# Fitting a nanobody to a JAB domain-containing protein

The surface this nanobody covers, on a JAB domain-containing protein from Bdellovibrionales, is part helix and part loop. Both parts mix positively charged lysines with aromatic side chains. All structures and binding effects described here are computed, not measured in a laboratory.

Target: MSTAVCLSNSQLSFKYFQKYIKNDVEEVWVVALNSHKNPLKTQCIFKGTVDCCILHPRDIFRFAYKENASGIIIAHNHPSQYPQPSKEDVLITKKLKKASYFLNLPLIDHIIISATTYFSFADNGWPKNYSSSSSIKIGL

Starting nanobody: EVKLVESGGGLVQPGGSLRLSCAASGSSSILYVMGWYRQTPGKQRDLVADIDASGSTNYGDSVKGRFTISRDNTKNTVYLQMNSLKPEDTAVYYCYGEDLRDRRYWGQGTQVTVSS

Predicted structure:
Amino acid sequence: MSTAVCLSNSQLSFKYFQKYIKNDVEEVWVVALNSHKNPLKTQCIFKGTVDCCILHPRDIFRFAYKENASGIIIAHNHPSQYPQPSKEDVLITKKLKKASYFLNLPLIDHIIISATTYFSFADNGWPKNYSSSSSIKIGL
Amino acid sequence: EVKLVESGGGLVQPGGSLRLSCAASGSSSILYVMGWYRQTPGKQRDLVADIDASGSTNYGDSVKGRFTISRDNTKNTVYLQMNSLKPEDTAVYYCYGEDLRDRRYWGQGTQVTVSS
């Protein structure tokens, strides 16, 4: 008896992406999901330092539409083994979250992984423009 | 011109509840983010809760589990259900909005006072 893979929470997504991401250079991977959060296809979209000027929503959503995704999860690694988001990670995440709304293709999560731990934007909060002293982790 | 109009503030006893509402007028498009910040005199505005158009929420640590934010996208209106109120929740509560072009809007504020 077998069960379908379902990426229903960040820990499951982390374990899933560990099979794909190598911890030697920064890579951005995307999984296209069906409506039950089962993987349809998983692909590396970008290799290199995450930068909102280089990593465009177009490349991510072209892949997602090609695969007829009902939603996506994005993962990338920090070779430093420190999974906290950089300022650039926060900026690109905000851009992608807005784009997902416009395109009606949910961004289920964006996770930053290392060999042993991860950070999930869905679990920790999606970035927005204003944040006073209460948002110290994001630091925007 | 976009205007945010708060309602529902007032005086309540500890352990009580209030529901704040904030309606956006003057915009033909949705406000992508809506939410609430609060401020006591001499301090910075702190996030209470916010919610984006897709329904994704954030809560300040001190209100998590007690407050619930929701929105009605067809009315461009955000609501804050505040339960189990404590004296430290006393503050001016400001409605906050952000449109799709990252322009920010603030309401004039509504006083919430929790005291016996």

Numbering is sequential along each chain and follows no antibody scheme. Initially, the binder's CDR2 meets target K97, CDR1 lies against K98, Y101 and K128, and CDR3 reaches from K94, K98 and F102 to the loop at N129 and Y130. The binder's framework also touches that loop. Each substitution is made in the working design, meaning the best so far, and compared with it.

## Design 1: D52T

As a variant of the starting nanobody, D52T is a weaker predicted binder. Binder D52, in CDR2, forms a salt bridge with target K97. Threonine is neutral and branched, so losing the charge pairing is a likely cause, though the variant cannot be placed reliably on the target. D52 stays.

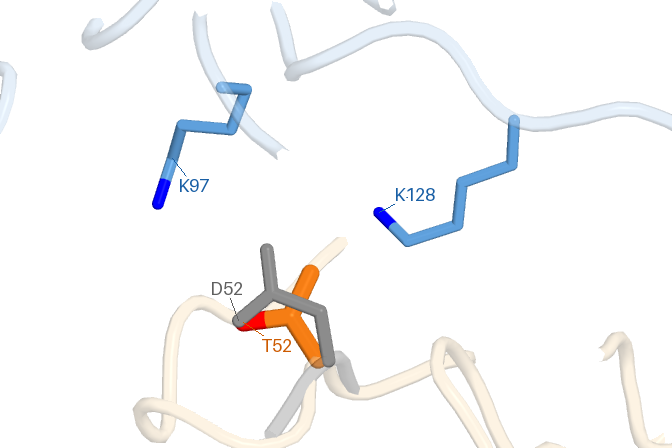
D52T laid onto the earlier pose, with the old side chain gray, the new one orange, and target K97 and K128 blue. In every panel, a dashed line is a polar contact in that particular model; the text follows the consensus of the predictions, so the two can differ.

## Design 2: D52Y

What D52Y does to predicted binding is reduce it. Tyrosine also removes the charge facing target K97, and it puts a large ring where a short side chain sat. No dependable binding pose emerges, but the result suggests that extra surface cannot replace the salt bridge. The starting nanobody remains the working design.

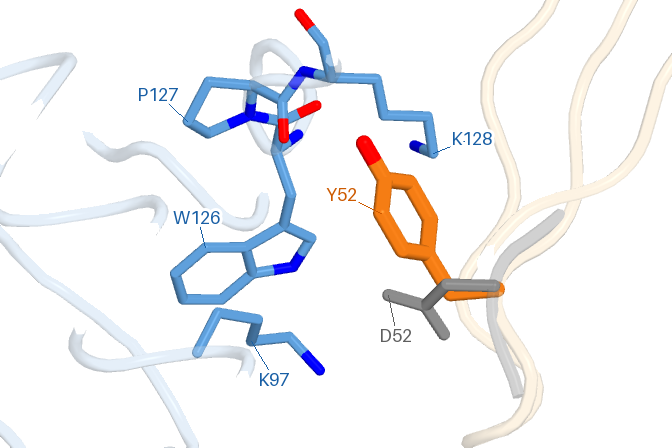
D52Y laid onto the earlier pose, beside target K97, W126, P127 and K128.

## Design 3: Y96W

Should the binder carry Y96W, its affinity is expected to rise. In CDR3, Y96 rests against target Y130 and hydrogen-bonds to its backbone. With tryptophan, the binder shifts and W96 holds no consistent contact with the target, so its own contacts do not explain the gain. The larger ring may help indirectly, by changing how the binder sits. Y96W is carried forward.

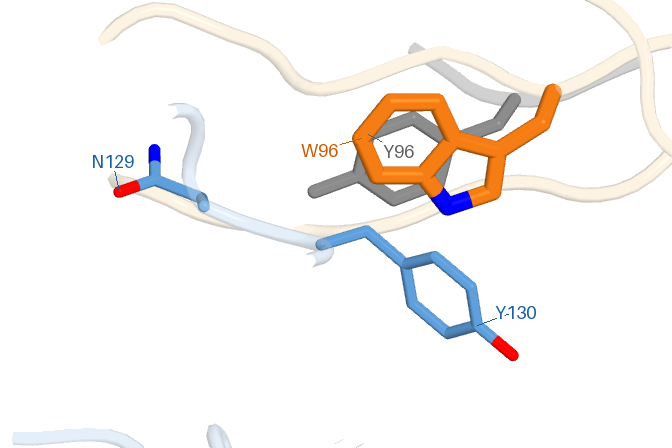
Y96W beside target N129 and Y130.

## Design 4: I30W

As a variant of the working design, I30W is predicted to be a far weaker binder. I30, in CDR1, only grazes target Y101, and the variant has no reliable placement. Tryptophan may be too bulky for this edge of the interface, or it may reshape CDR1. I30 is kept.

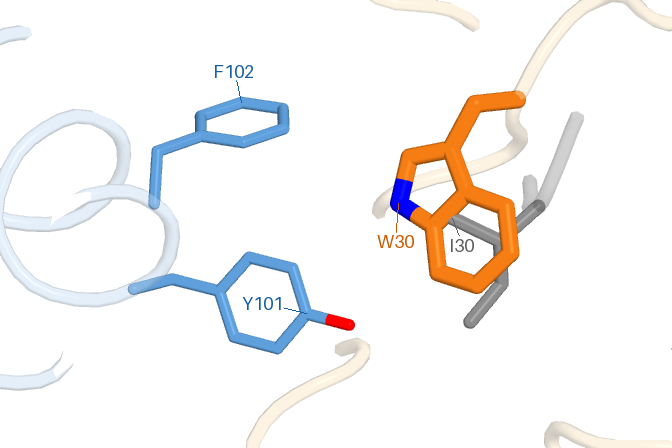
I30W laid onto the earlier pose, near target Y101 and F102.

## Design 5: S56H

The effect of S56H on modelled binding is to reduce it. S56 is another CDR2 partner of target K97, to which it hydrogen-bonds. Histidine can form hydrogen bonds too, but its ring needs more room and holds its polar atoms farther out. That mismatch is an inference, since the variant's pose is uncertain. S56 stays.

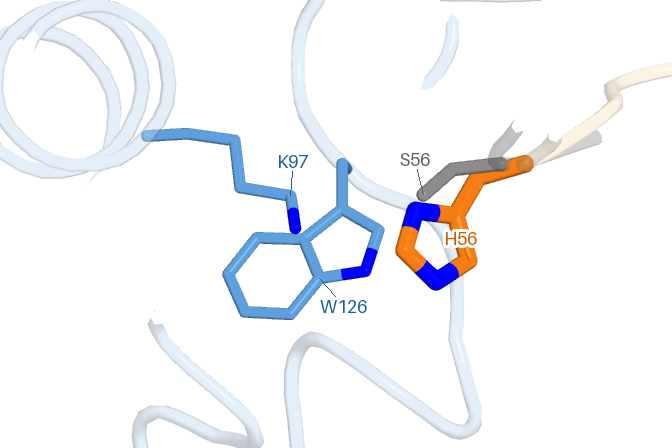
S56H beside target K97 and W126.

## Design 6: S56L

Should the binder carry S56L, its predicted affinity falls sharply. Leucine's side chain cannot reproduce serine's hydrogen bond to target K97, and it would bring nonpolar bulk near a charged group. Either could contribute, although there is no trustworthy pose to inspect. The substitution is dropped.

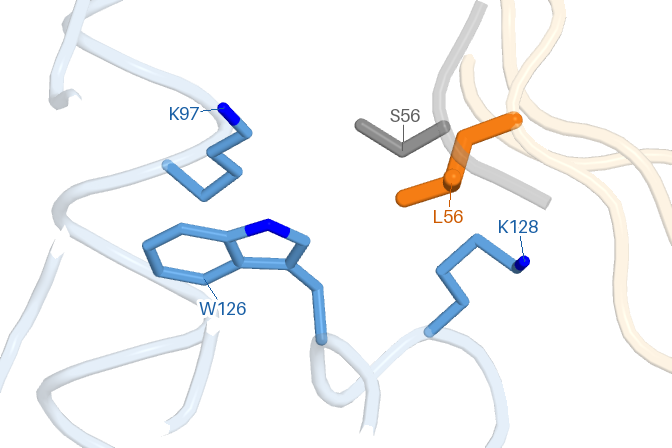
S56L beside target K97, W126 and K128.

## Design 7: S56T

The S56T variant is a far weaker predicted binder than the working design. Threonine keeps a hydroxyl that could in principle bond to target K97, yet the binder finds no convincing position. Its added methyl group may crowd the site or turn the hydroxyl away. Keeping a functional group does not guarantee keeping its geometry. Serine is retained.

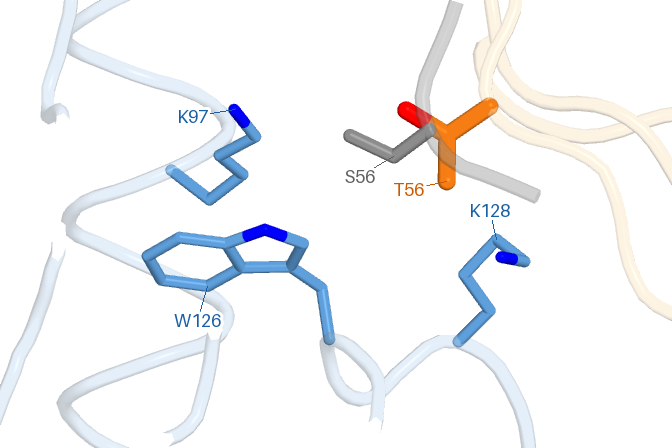
S56T beside target K97, W126 and K128.

## Design 8: E98P

What E98P does to computed binding is greatly reduce it. E98, in CDR3, touches target K94 and N129 in the starting nanobody but has no persistent contact once Y96W is present. Lost contacts therefore do not explain the result, and the variant's pose is unresolved. Proline restricts the backbone and removes its amide hydrogen, which may distort CDR3. E98 stays.

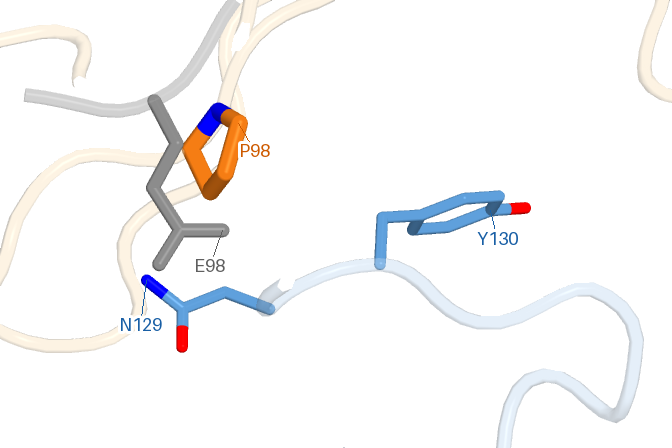
E98P laid onto the earlier pose, near target N129 and Y130.

## Design 9: Y32L

With Y32L, the binder's affinity is expected to fall steeply. Y32, in CDR1, lies against K98 and Y101 on the target helix, whereas the leucine variant cannot be placed with confidence. A flat ring suits both a lysine's hydrocarbon stem and another ring, and smaller, branched leucine probably covers them less well. Y32L is set aside.

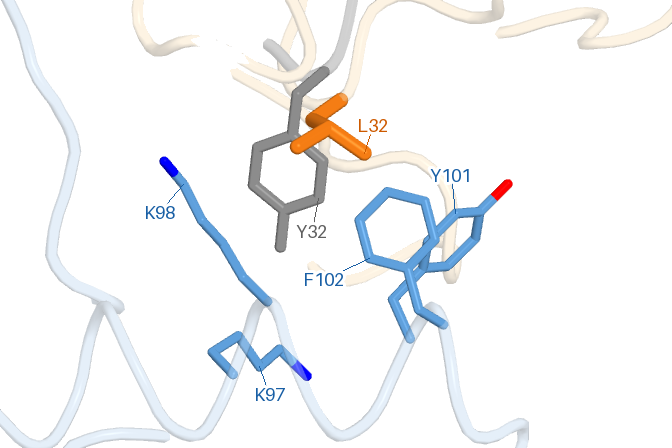
Y32L beside target K97, K98, Y101 and F102.

## Design 10: D52E

As a variant of the working design, D52E is a much weaker binder in the predictions. Here D52 pairs with target K97 and also rests against K128. Glutamate keeps the charge but adds a methylene, and no reliable pose results. Together with D52T and D52Y, this suggests that the site needs both aspartate's charge and its short reach. D52 remains.

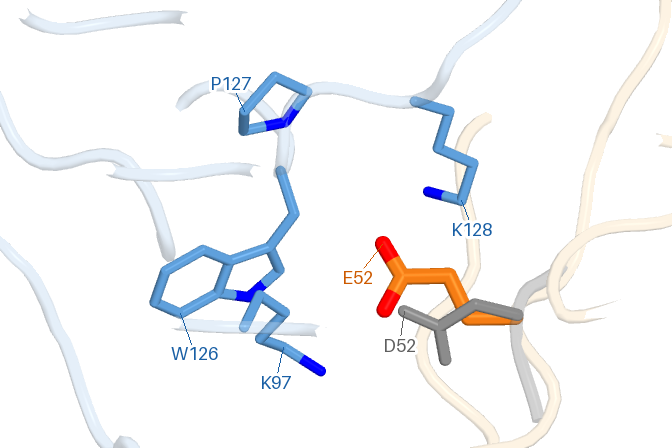
D52E laid onto the earlier pose, beside target K97, W126, P127 and K128.

## Design 11: S54K

The effect of S54K on predicted binding is a large reduction. S54, in CDR2, hydrogen-bonds to target K97. A lysine here would bring a long, positive side chain toward another lysine, so repulsion and crowding are plausible causes, though the variant's placement is uncertain. S54 is kept.

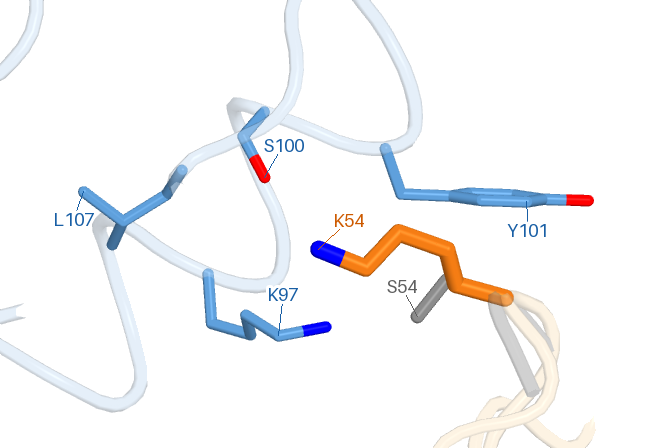
S54K laid onto the earlier pose, near target K97, S100, Y101 and L107.

## Design 12: Y32W

Should the binder carry Y32W, its modelled affinity rises. The pose shifts, and W32 keeps tyrosine's packing against target K98 and Y101 while also reaching K97. Set beside Y32L, this suggests that a broad aromatic face suits this stretch of helix. The working design becomes Y32W+Y96W.

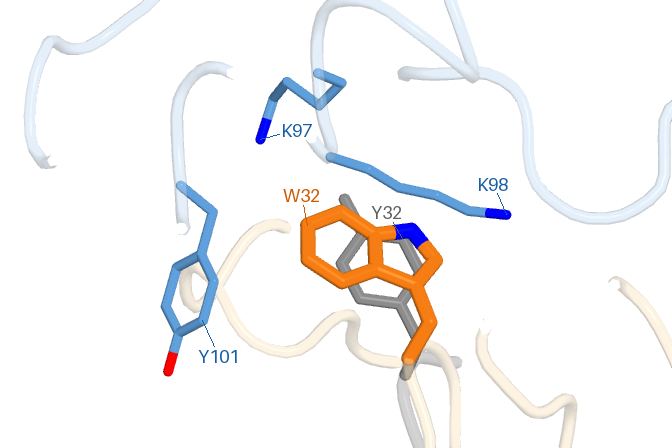
Y32W beside target K97, K98 and Y101.

## Design 13: S56G

The S56G variant is predicted to bind far more weakly than the working design. Serine's hydrogen bond to target K97 disappears, and glycine merely brushes K128. The binder also moves, losing the D52 salt bridge and the S54 hydrogen bond to K97. These CDR2 contacts appear to depend on one another, perhaps because serine helps hold a shape that flexible glycine cannot. S56 stays.

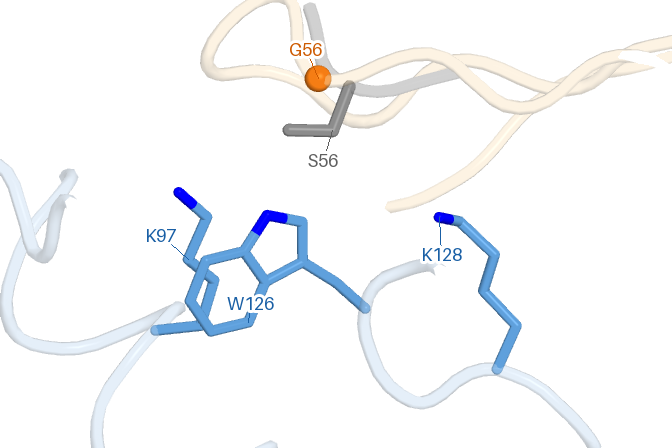
S56G beside target K97, W126 and K128.

## Design 14: V33S

What V33S does to predicted binding is essentially nothing. V33, in CDR1, sits against target K128, and the smaller, polar serine does the same. Valine's hydrophobic bulk thus seems to add little here. With no gain, the working design keeps V33.

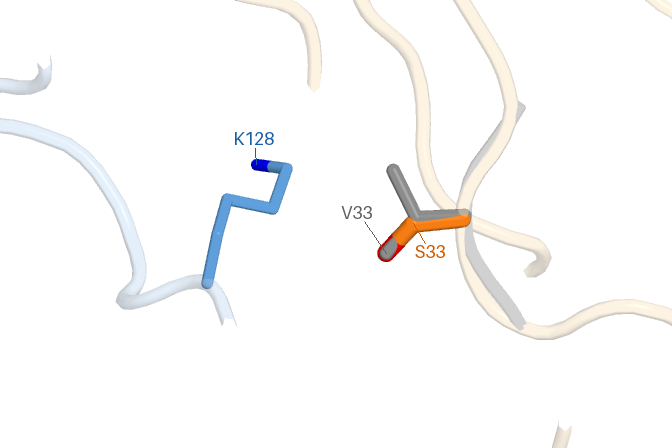
V33S beside target K128, with the old binder laid onto the new pose.

## Design 15: R104I

Should the binder carry R104I, its affinity is predicted to rise. In the working design, R104 of CDR3 only skims target K128 and N129, whereas isoleucine packs against N129. Other contacts appear too: binder W96 meets target K128, and binder E98 rests on N129 and hydrogen-bonds to its backbone. Removing a long, positive side chain near K128 may let CDR3 settle closer to the loop. R104I is carried forward.

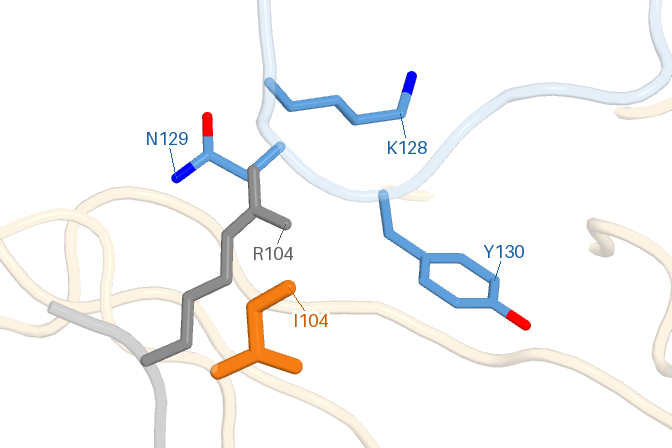
R104I beside target K128, N129 and Y130.

## The final design

The best design is Y32W+Y96W+R104I. It is predicted to bind far better than the starting nanobody, with moderate confidence in the modelled interface.

Final nanobody: EVKLVESGGGLVQPGGSLRLSCAASGSSSILWVMGWYRQTPGKQRDLVADIDASGSTNYGDSVKGRFTISRDNTKNTVYLQMNSLKPEDTAVYYCWGEDLRDRIYWGQGTQVTVSS

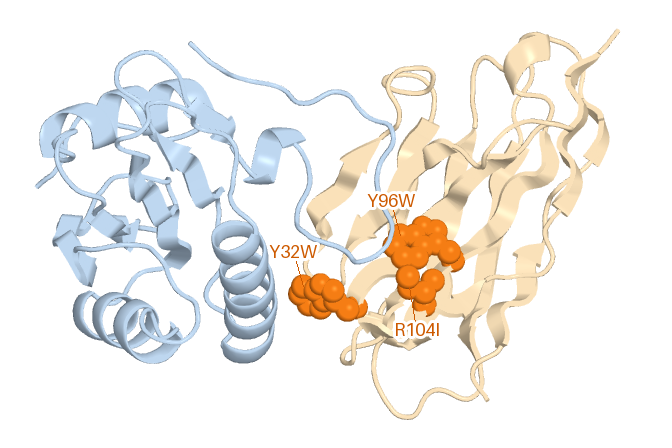
The whole final complex, with the target pale blue, the binder pale orange and the side chains of Y32W+Y96W+R104I as orange spheres.

## What this target wants from a binder

Around target K97, the predictions favor short, polar CDR2 side chains: aspartate at binder position 52 and serines at 54 and 56. Every substitution tried there weakens predicted binding, even the conservative D52E and S56T.

Against the helix, they favor a broad aromatic at binder position 32, where tryptophan covers target K97, K98 and Y101. Against the loop, they favor tryptophan at 96, which ends up on target K128 and Y130, and uncharged isoleucine at 104, on N129.

In the final model, binder D50 pairs with target K128 and binder D102 with target K94 and K98. Binder L100 meets target F102, while framework Y37 and W106 lie against target Y130. These acidic and hydrophobic residues suit the surface, but no substitution tests their contribution.

The predictions argue against positive charge at binder positions 54 and 104, tryptophan at 30, leucine at 32, proline at 98, and changes in size or reach among the CDR2 residues that hold target K97.